Biochemist: The starting design is a helical minibinder of 85 residues, and its target is an isochorismatase hydrolase from Clostridium.

Target: MKKALLVIDAQEDFIGEQRNKKRFNYEEVDELVRNMNNKIRIYEKNKDEVIYIAHVLTSSFFNKKIFGYGIAGSFGAKIDKRIKIVSENYFEKQFANAFKNNNLIKFIKDNKIDEVELIGVDGTGCIAGTAKGAVHIGLKVTISNDAVGTRNIEKLLKISTKLKSFGVAYI

Starting design: SKLKEDYDDFLEILKEKIKEELKEKLGDDDFEKEDIKEKVYMLLFMGKPVLDDVDDDEKELLLKLYKKFNKEIVKFMKKIKKKYG

The predicted pose of the binder on its target:
């Protein structure tokens, strides 16, 4: 069984010190970053794959005016400077499910990865969408609670129950 | 430019109409309104693959909002074509 860690949306716009904290109001971000880095370090030591996923939108008039986050080429789209970078495995997405990027699917298959662990943000958004996508392509999926940021804890209860019924493990 | 100004004006009107509709349908739950607003924007400007990532109970509301506000975008695009050829 070969494992990969997916570090999802750990970007300056979402968890960075200069983020819109009213909009991206994650609690205890310093601890979240530390927990993510601990997971990255474990995977690096074990020589398991570490994959960085970024939510990146094209630099169009509409994307800037309507969304204002994750704009290609912007500081906000960059992986947060505090996140440990241990690989060049980097894939962009425009939707919650990272497996809509066929290059990610190809990487998973080419490296014979059977299991993924998800860390990053948001537990009810991109983490959930990518977990569902991973199940659909036949991967064993684990979500690490301590290394996942969630803005709406009440909504997470509903979503996590549904994902557990699909075989997703929360640890 | 004049075209850019027309786009800016339209987007501001569209944003206000969406805000009013969400207040009417969802009341004062600011988190739910913001969540649905973002999904509506994604649906309008990024397309229907967004629907793969939403719960079935949210999908009906999102499609209803899409149908309503996509009409506004279509109307605006016709106006722009007529004005600028």
């Amino acid at each position: 069984m070969k494992k990969a860690l997916l570090v999802i949306d750990a970007q300056e716009d979402f968890i960075g010190e200069q983020r819109n904290k009213k909009r991206f109001n994650y609690e205890e971000v310093d601890e979240l970053v530390r927990n993510m880095n601990n997971k990255i370090r474990i995977y690096e030591k074990n020589k398991d794959e570490v994959i960085y996923i970024a939510h990146v939108l094209t630099s169009s008039f509409f994307n800037k005016k309507i969304f204002g986050y994750g704009i290609a080429g912007s500081f906000g789209a960059k992986i947060d400077k505090r996140i440990k970078i241990v690989s060049e495995n980097y894939f962009e997405k425009q939707f919650a499910n990272a497996f809509k990027n066929n290059n990610l699917i190809k990487f998973i298959k080419d490296n014979k990865i059977d299991e993924v662990e998800l860390i990053g943000v948001d537990g009810t958004g991109c983490i959930a969408g990518t977990a569902k996508g991973a199940v659909h392509i036949g991967l064993k999926v684990t979500i690490s609670n301590d290394a996942v940021g969630t803005r709406n804890i009440e909504k997470l209860l509903k979503i996590s129950t549904k994902l557990k019924s699909f075989g997703v493990a929360y640890i | 430019s004049k075209l850019k100004e027309d786009y800016d004006d339209f987007l501001e009107i569209l944003k206000e109409k969406i805000k009013e509709e969400l207040k009417e349908k969802l009341g004062d739950d600011d988190f739910e309104k913001e969540d649905i607003k973002e999904k509506v924007y994604m649906l309008l400007f990024m397309g229907k693959p967004v629907l793969d990532d939403v719960d079935d109970d949210e999908k009906e509301l999102l499609l209803k909002l899409y149908k309503k506000f996509n009409k506004e975008i279509v109307k605006f695009m016709k106006k722009i074509k007529k004005k600028y050829g």

How does the binder sit?

Structural biologist: Its first helix lays Leu11 against the target's Phe61, Phe62, Lys65 and Ile66. From the second, Tyr41, Met42, Phe45 and Met46 extend that hydrophobic contact to the target's Phe67 and Phe95. Further along, acidic binder residues pair with target lysines. All the structures and binding effects we discuss are computed predictions, not laboratory measurements.

Biochemist: Each round mutates the best design so far. What happens with Asp35Gln, Asp52Glu and Asp57Phe?

Structural biologist: Predicted binding is weaker. These aspartates formed salt bridges with the target's Lys155, Lys100 and Lys158, respectively. Losing negative charge may be the cost, but the variant cannot be placed reliably, so its contacts are unknown.

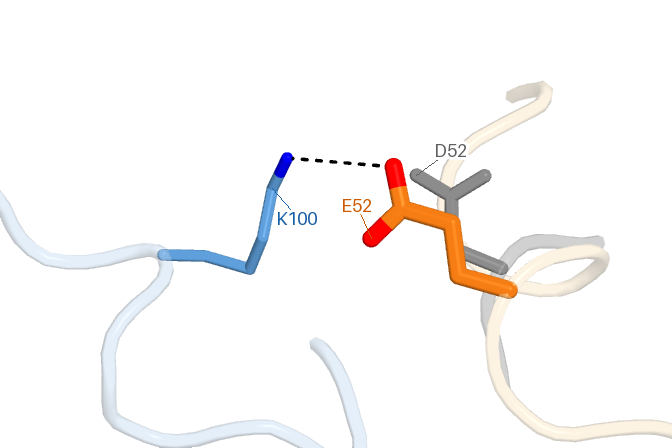
Asp52Glu beside target Lys100, with the old side chain gray, the new one orange and the target blue. Only one of the repeated predictions is pictured each time, with dashes for its possible hydrogen bonds; the description keeps to bonds found in a majority of the models.

Biochemist: What about Asp8Phe, Glu38Ser and Tyr41Met?

Structural biologist: Predicted affinity is far lower. Asp8 paired with the target's Lys65, Glu38 hydrogen-bonded to its Tyr69, and Tyr41 rested on its Ile66 and Phe67. Polar and hydrophobic contacts are both at stake, and there is no dependable pose to show which survive.

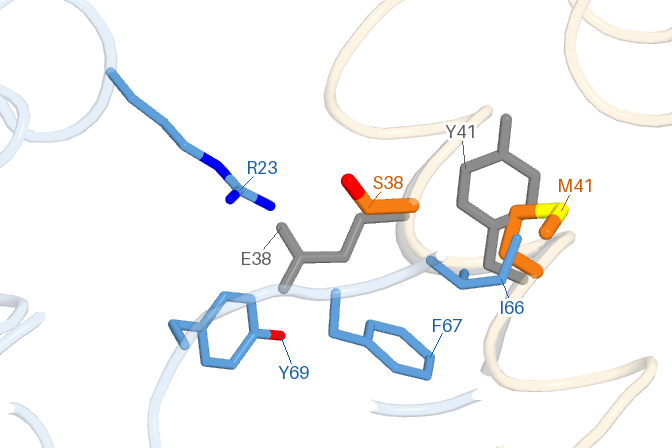
Glu38Ser and Tyr41Met, overlaid on the earlier pose, with target Arg23, Ile66, Phe67 and Tyr69.

Biochemist: And Asp35Glu, Pro49Trp and Asp57Lys?

Structural biologist: The calculation strongly disfavors them and leaves the pose uncertain. Tryptophan may be too bulky where Pro49, in the third helix, met the target's Phe95. Lys57 may also repel the target's Lys158, which the aspartate attracted.

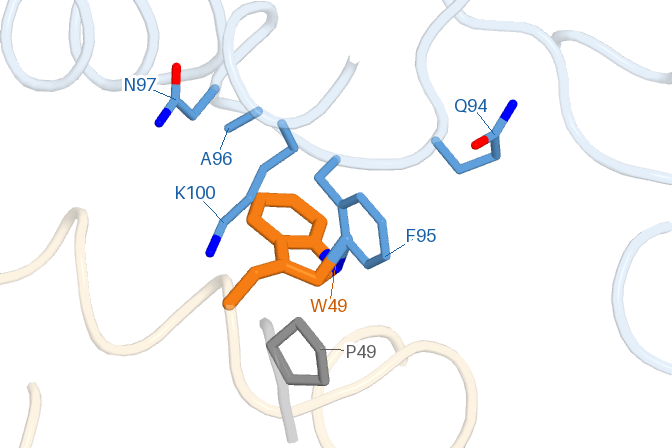
Pro49Trp with target Gln94, Phe95, Ala96, Asn97 and Lys100.

Biochemist: How do Leu3Ile, Lys4Leu, Asp29Asn and Glu34Asp fare?

Structural biologist: Predicted affinity is higher, and all four are carried forward. Only position 4 touches the target steadily, lying against its Phe61 before and after. Leucine plausibly suits that ring better than a charged lysine, though the credit cannot be separated. The binder's Glu38 also gains contact with target Phe67.

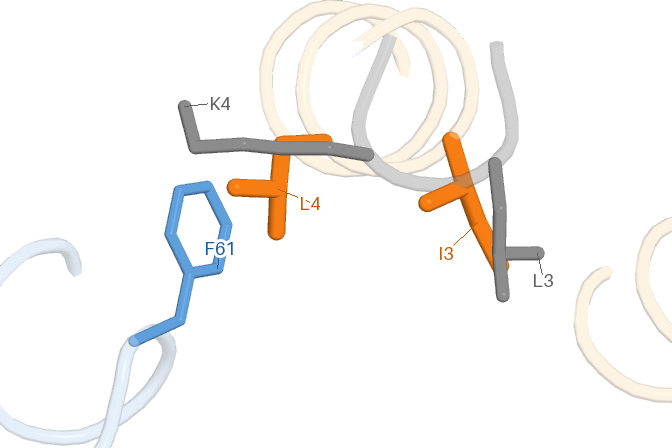
Lys4Leu and Leu3Ile with target Phe61.

Biochemist: What comes of Leu11Pro, Tyr41Lys, Val50Met and Glu58Asp?

Structural biologist: They are expected to hurt badly, and no trustworthy pose emerges. Proline probably disrupts the first helix where Leu11 met the target's hydrophobic patch, while Lys41 brings charge to a position that covered target Ile66 and Phe67.

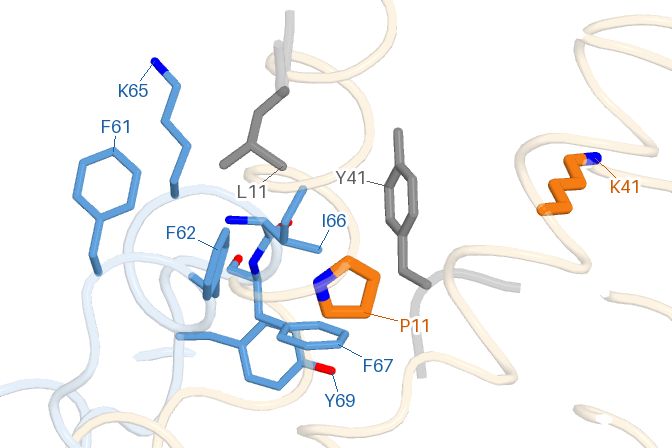
Leu11Pro and Tyr41Lys, overlaid on the earlier pose, with target Phe61, Phe62, Ile66 and Phe67.

Biochemist: And Leu11Val, Phe31Ser, Glu38Trp and Tyr41Glu?

Structural biologist: Predicted binding weakens. The shorter Val11 no longer reaches target Phe61, and Ser31 only grazes target Asn152, where phenylalanine packed. Trp38 keeps the hydrogen bond to target Tyr69 but loses the salt bridge that Glu38 makes with target Arg23 in the best design so far. Glu41 stays against target Ile66 and Phe67, probably a poor setting for a charge.

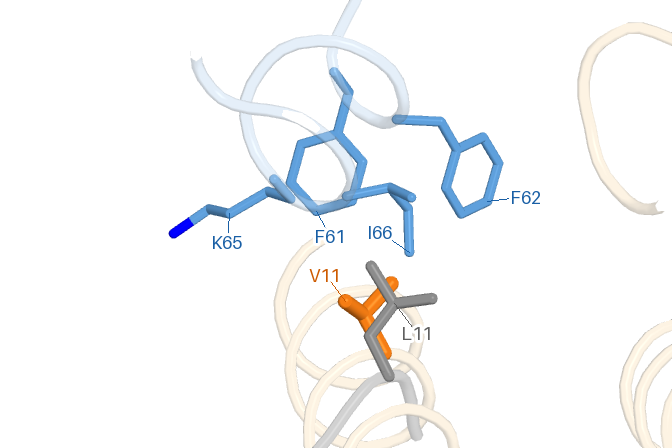
Leu11Val with target Phe61, Phe62, Lys65 and Ile66.

Biochemist: What about Leu4Gln, Tyr7Phe, Lys39Asp and Asp52Ala?

Structural biologist: This round lowers predicted affinity. Positions 4 and 7 keep their aromatic partners, and Asp39 removes a positive charge from beside target Lys155. However, Ala52 gives up the salt bridge to target Lys100, and the binder's Met46 leaves target Phe67. Those losses may outweigh the relief.

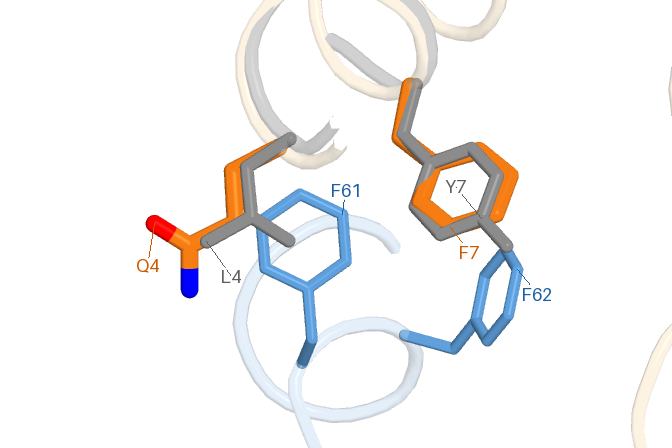
Tyr7Phe and Leu4Gln with target Phe61 and Phe62.

Biochemist: How about Leu11Tyr, Asp53Ser, Asp56Glu and Glu58Asp?

Structural biologist: The calculation disfavors them. Despite its size, Tyr11 only brushes the patch that leucine covered, and Ser53 loses the hydrogen bond to the backbone of target Ala96. Either could matter. Asp58 still pairs with target Lys155, while Glu56 hardly reaches target Lys162.

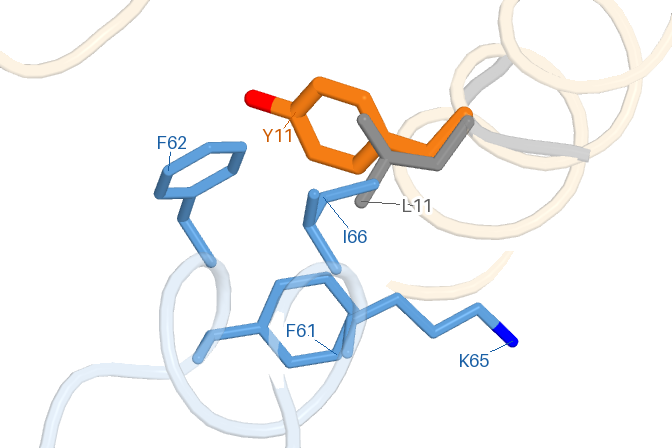
Leu11Tyr with target Phe61, Phe62, Lys65 and Ile66.

Biochemist: And Asp8Ser, Phe31Asn and Glu38Asp?

Structural biologist: Predicted binding is stronger, making this the best design so far. Phe31, in the second helix, simply leaned on target Asn152, whereas Asn31 hydrogen-bonds to the target's Asn25 and Arg151, including the arginine's backbone. An amide seems to suit this polar region, though it is not tested alone. Ser8 trades a salt bridge for a hydrogen bond to target Lys65, and Asp38 retains target Arg23 and Tyr69. The binder's Asp35 also switches from target Lys155 to Arg151.

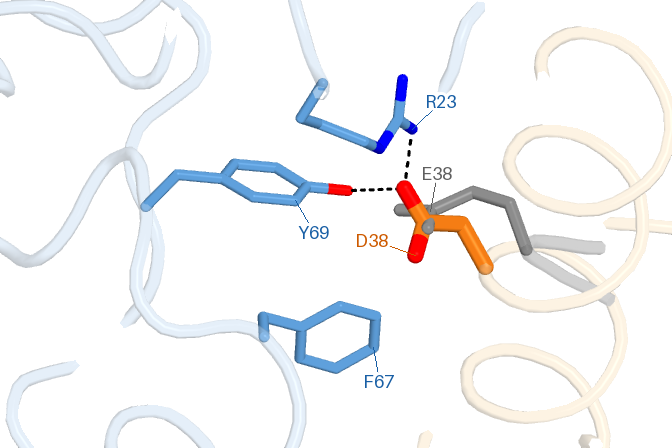
Glu38Asp with target Arg23, Phe67 and Tyr69.

Biochemist: What do Ser8Tyr, Leu11Gln and Asp38Phe do?

Structural biologist: Predicted affinity falls sharply, and the binder's placement becomes unreliable. Gln11 puts a polar group where leucine met the target's Phe62 and Ile66, and Phe38 can neither pair with its Arg23 nor hydrogen-bond to its Tyr69. Both look like chemical mismatches.

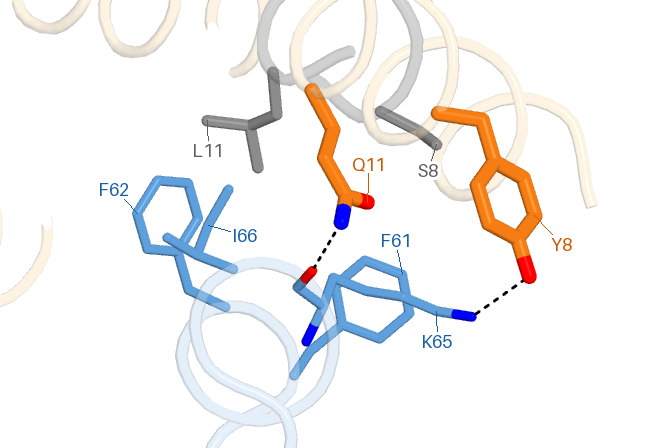
Leu11Gln and Ser8Tyr with target Phe61, Phe62, Lys65 and Ile66.

Biochemist: What about Ser8Asp, Asn31His, Met42Gln and Asp52Glu?

Structural biologist: Together they make predicted binding much weaker. His31 loses the asparagine's hydrogen bonds and rests on target Asn152. Gln42 keeps target Phe67 but loses Phe95, and the binder's Asp38 parts from target Tyr69. Salt bridges from Asp8 and Glu52 to the target's Lys65 and Lys100 apparently cannot compensate.

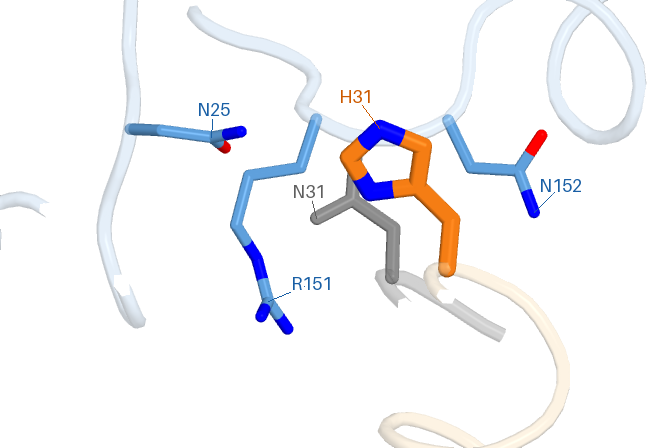
Asn31His with target Asn25, Arg151 and Asn152.

Biochemist: And Met42Arg alone?

Structural biologist: It is expected to hurt. Arginine stays on the target's Phe67 and adds hydrogen bonds to its His55, Tyr69 and Gln94 backbone, but loses its Phe95. The binder's Met46 also leaves target Phe67. I infer that hydrophobic packing is worth more here than extra polar bonds.

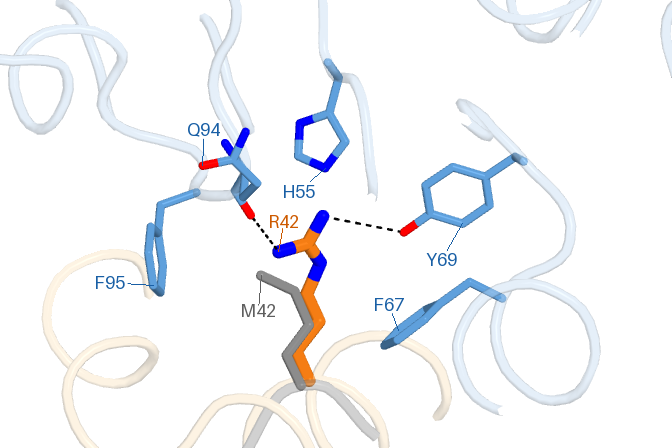
Met42Arg with target His55, Phe67, Tyr69, Gln94 and Phe95.

Biochemist: And Tyr41Leu alone?

Structural biologist: The calculation favors it, so it joins the best design so far. Leucine lies against the target's Ile66 and Phe67 just as tyrosine did, so the contacts don't explain the gain. A compact, nonpolar side chain may simply fit better.

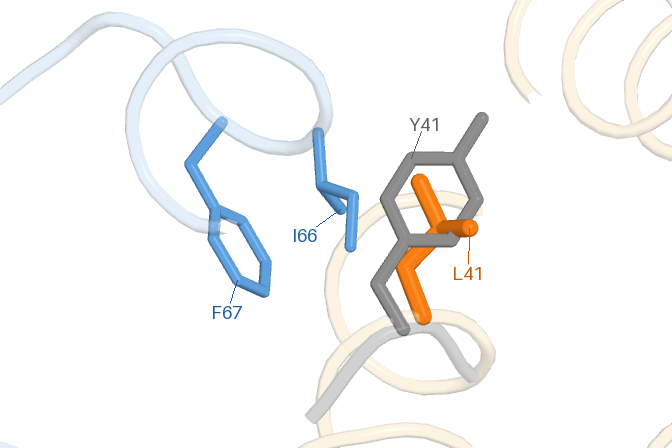
Tyr41Leu with target Ile66 and Phe67.

Biochemist: How do Leu11Met, Lys15Leu and Asp35Gly fare?

Structural biologist: Predicted affinity is much lower. Met11 loses contact with target Lys65, and Leu15 exchanges a hydrogen bond to that residue's backbone for packing against target Ile66. Gly35 gives up the salt bridge to target Arg151 and may loosen the second helix. New bridges from the binder's Asp34 to target Arg23 and Arg151 do not rescue it.

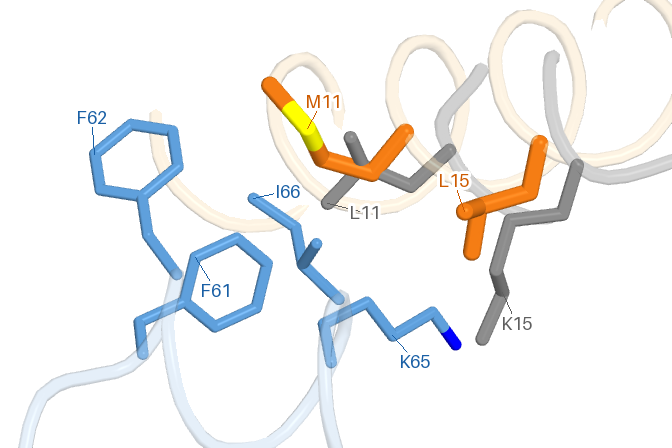
Leu11Met and Lys15Leu with target Phe61, Phe62, Lys65 and Ile66.

Biochemist: What does Glu32Ser do?

Structural biologist: It greatly weakens predicted binding. Both side chains only skim target Asn152, so direct contacts explain little. The effect may pass through the neighbouring Asn31, which gains a hydrogen bond to the target's Asn152 but loses its bond to Asn25 and its packing against Arg151.

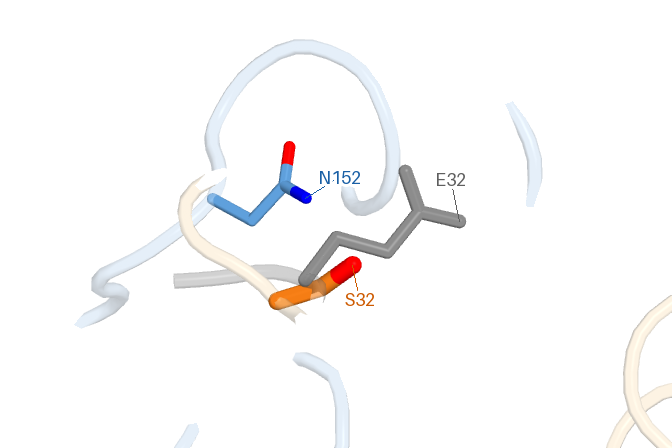
Glu32Ser with target Asn152.

Biochemist: What about Glu32His, Met42Leu, Phe45Ile and Val50Met?

Structural biologist: They are strongly disfavored by the calculation, with no reliable pose to inspect. Met42 lay against the target's Phe67 and Phe95, and Phe45 against its Ile66. Branched replacements may fit poorly, but the change at position 32 could also be responsible.

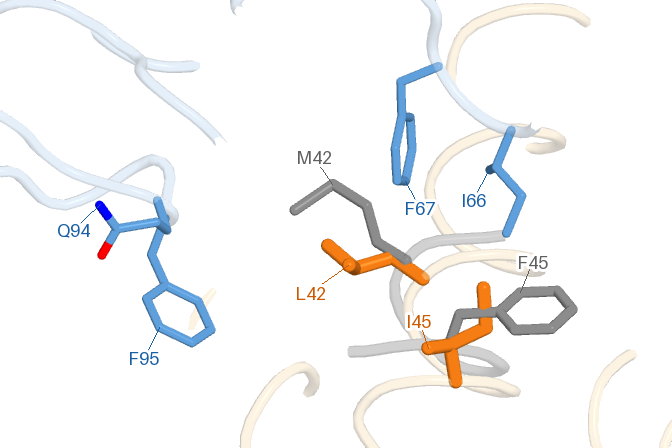
Met42Leu and Phe45Ile with target Ile66, Phe67, Gln94 and Phe95.

Biochemist: And Lys15Arg, Asp52Lys, Asp57Glu and Glu58His?

Structural biologist: These are expected to hurt severely, and the new contacts are uncertain. Lys15 bonded to the backbone of target Lys65, while the acids paired with target Lys100, Lys158 and Lys155. Reversing the charge at 52 and removing it at 58 probably undermines that attraction.

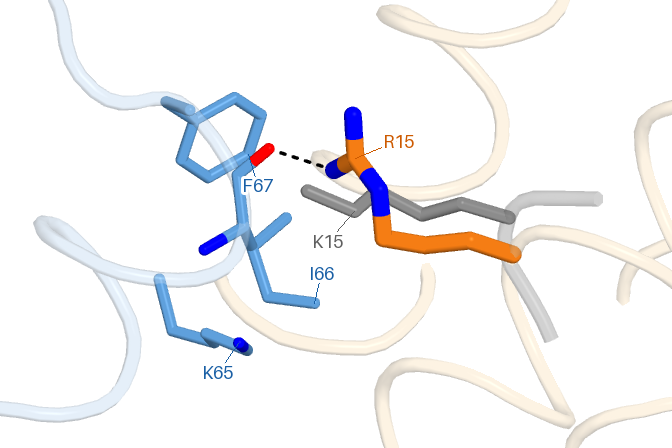
Lys15Arg with target Lys65, Ile66 and Phe67.

Biochemist: What comes of Leu4Tyr, Asp34Gln and Val50Leu?

Structural biologist: Predicted binding is far weaker. Tyr4 and Gln34 still meet the target's Phe61 and Arg23, respectively, and Leu50 reaches its Phe95 more fully than valine did. The cost may lie elsewhere, since the binder's Tyr7 loses target Phe62 and its Asp38 loses target Tyr69.

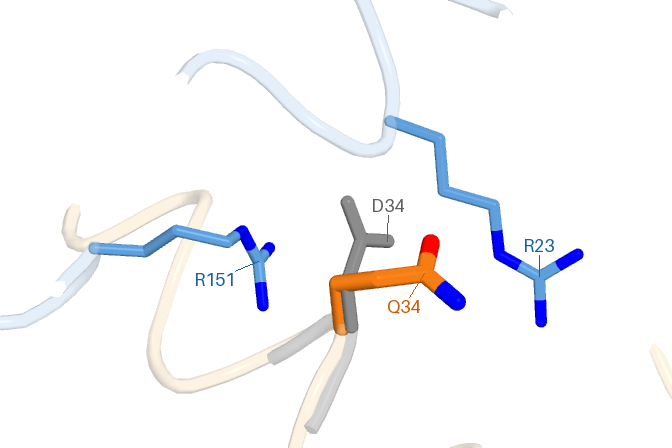
Asp34Gln with target Arg23 and Arg151.

Biochemist: Which design comes out best overall?

Structural biologist: The one carrying Leu3Ile, Lys4Leu, Asp8Ser, Asp29Asn, Phe31Asn, Glu34Asp, Glu38Asp and Tyr41Leu. Its predicted affinity is far higher than the starting design's, and its interface is modelled with confidence.

Final design: SKILEDYSDFLEILKEKIKEELKEKLGDNDNEKDDIKDKVLMLLFMGKPVLDDVDDDEKELLLKLYKKFNKEIVKFMKKIKKKYG

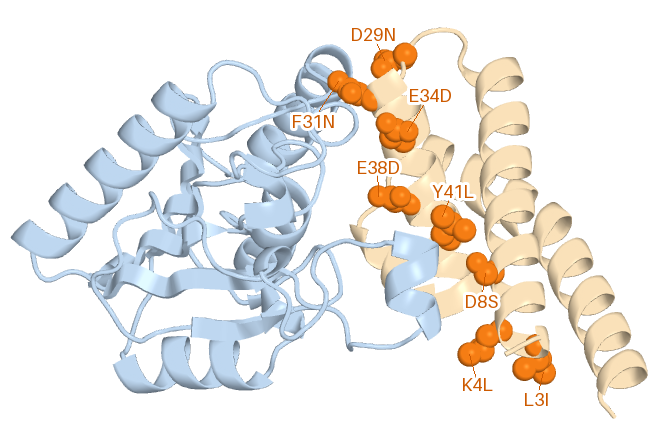
The whole final complex, target pale blue and binder pale orange, with side chains that differ from the start as orange spheres.

Biochemist: So what does this target want from a binder?

Structural biologist: The predictions favor hydrophobic cover for the target's Phe61, Phe62, Ile66, Phe67 and Phe95. The binder supplies it with leucines at 4, 11 and 41, plus Tyr7, Met42, Phe45, Met46 and Pro49. Single mutations support leucine over tyrosine at 41, methionine over arginine at 42 and, at the edge, glutamate over serine at 32. The other preferences are inferred from grouped mutations and contacts.

Around that patch, the predictions favor hydrogen bonds from Ser8 and Lys15 to target Lys65, from Asn31 to target Asn25 and Arg151, and from Asp38 to target Tyr69. They also favor acids at 35, 38, 52, 55, 57 and 58, facing the target's arginines and lysines. They argue against charges at 41 or 42, against removing or reversing those acids, and against replacing Leu11, since every round that changes it has weaker predicted binding.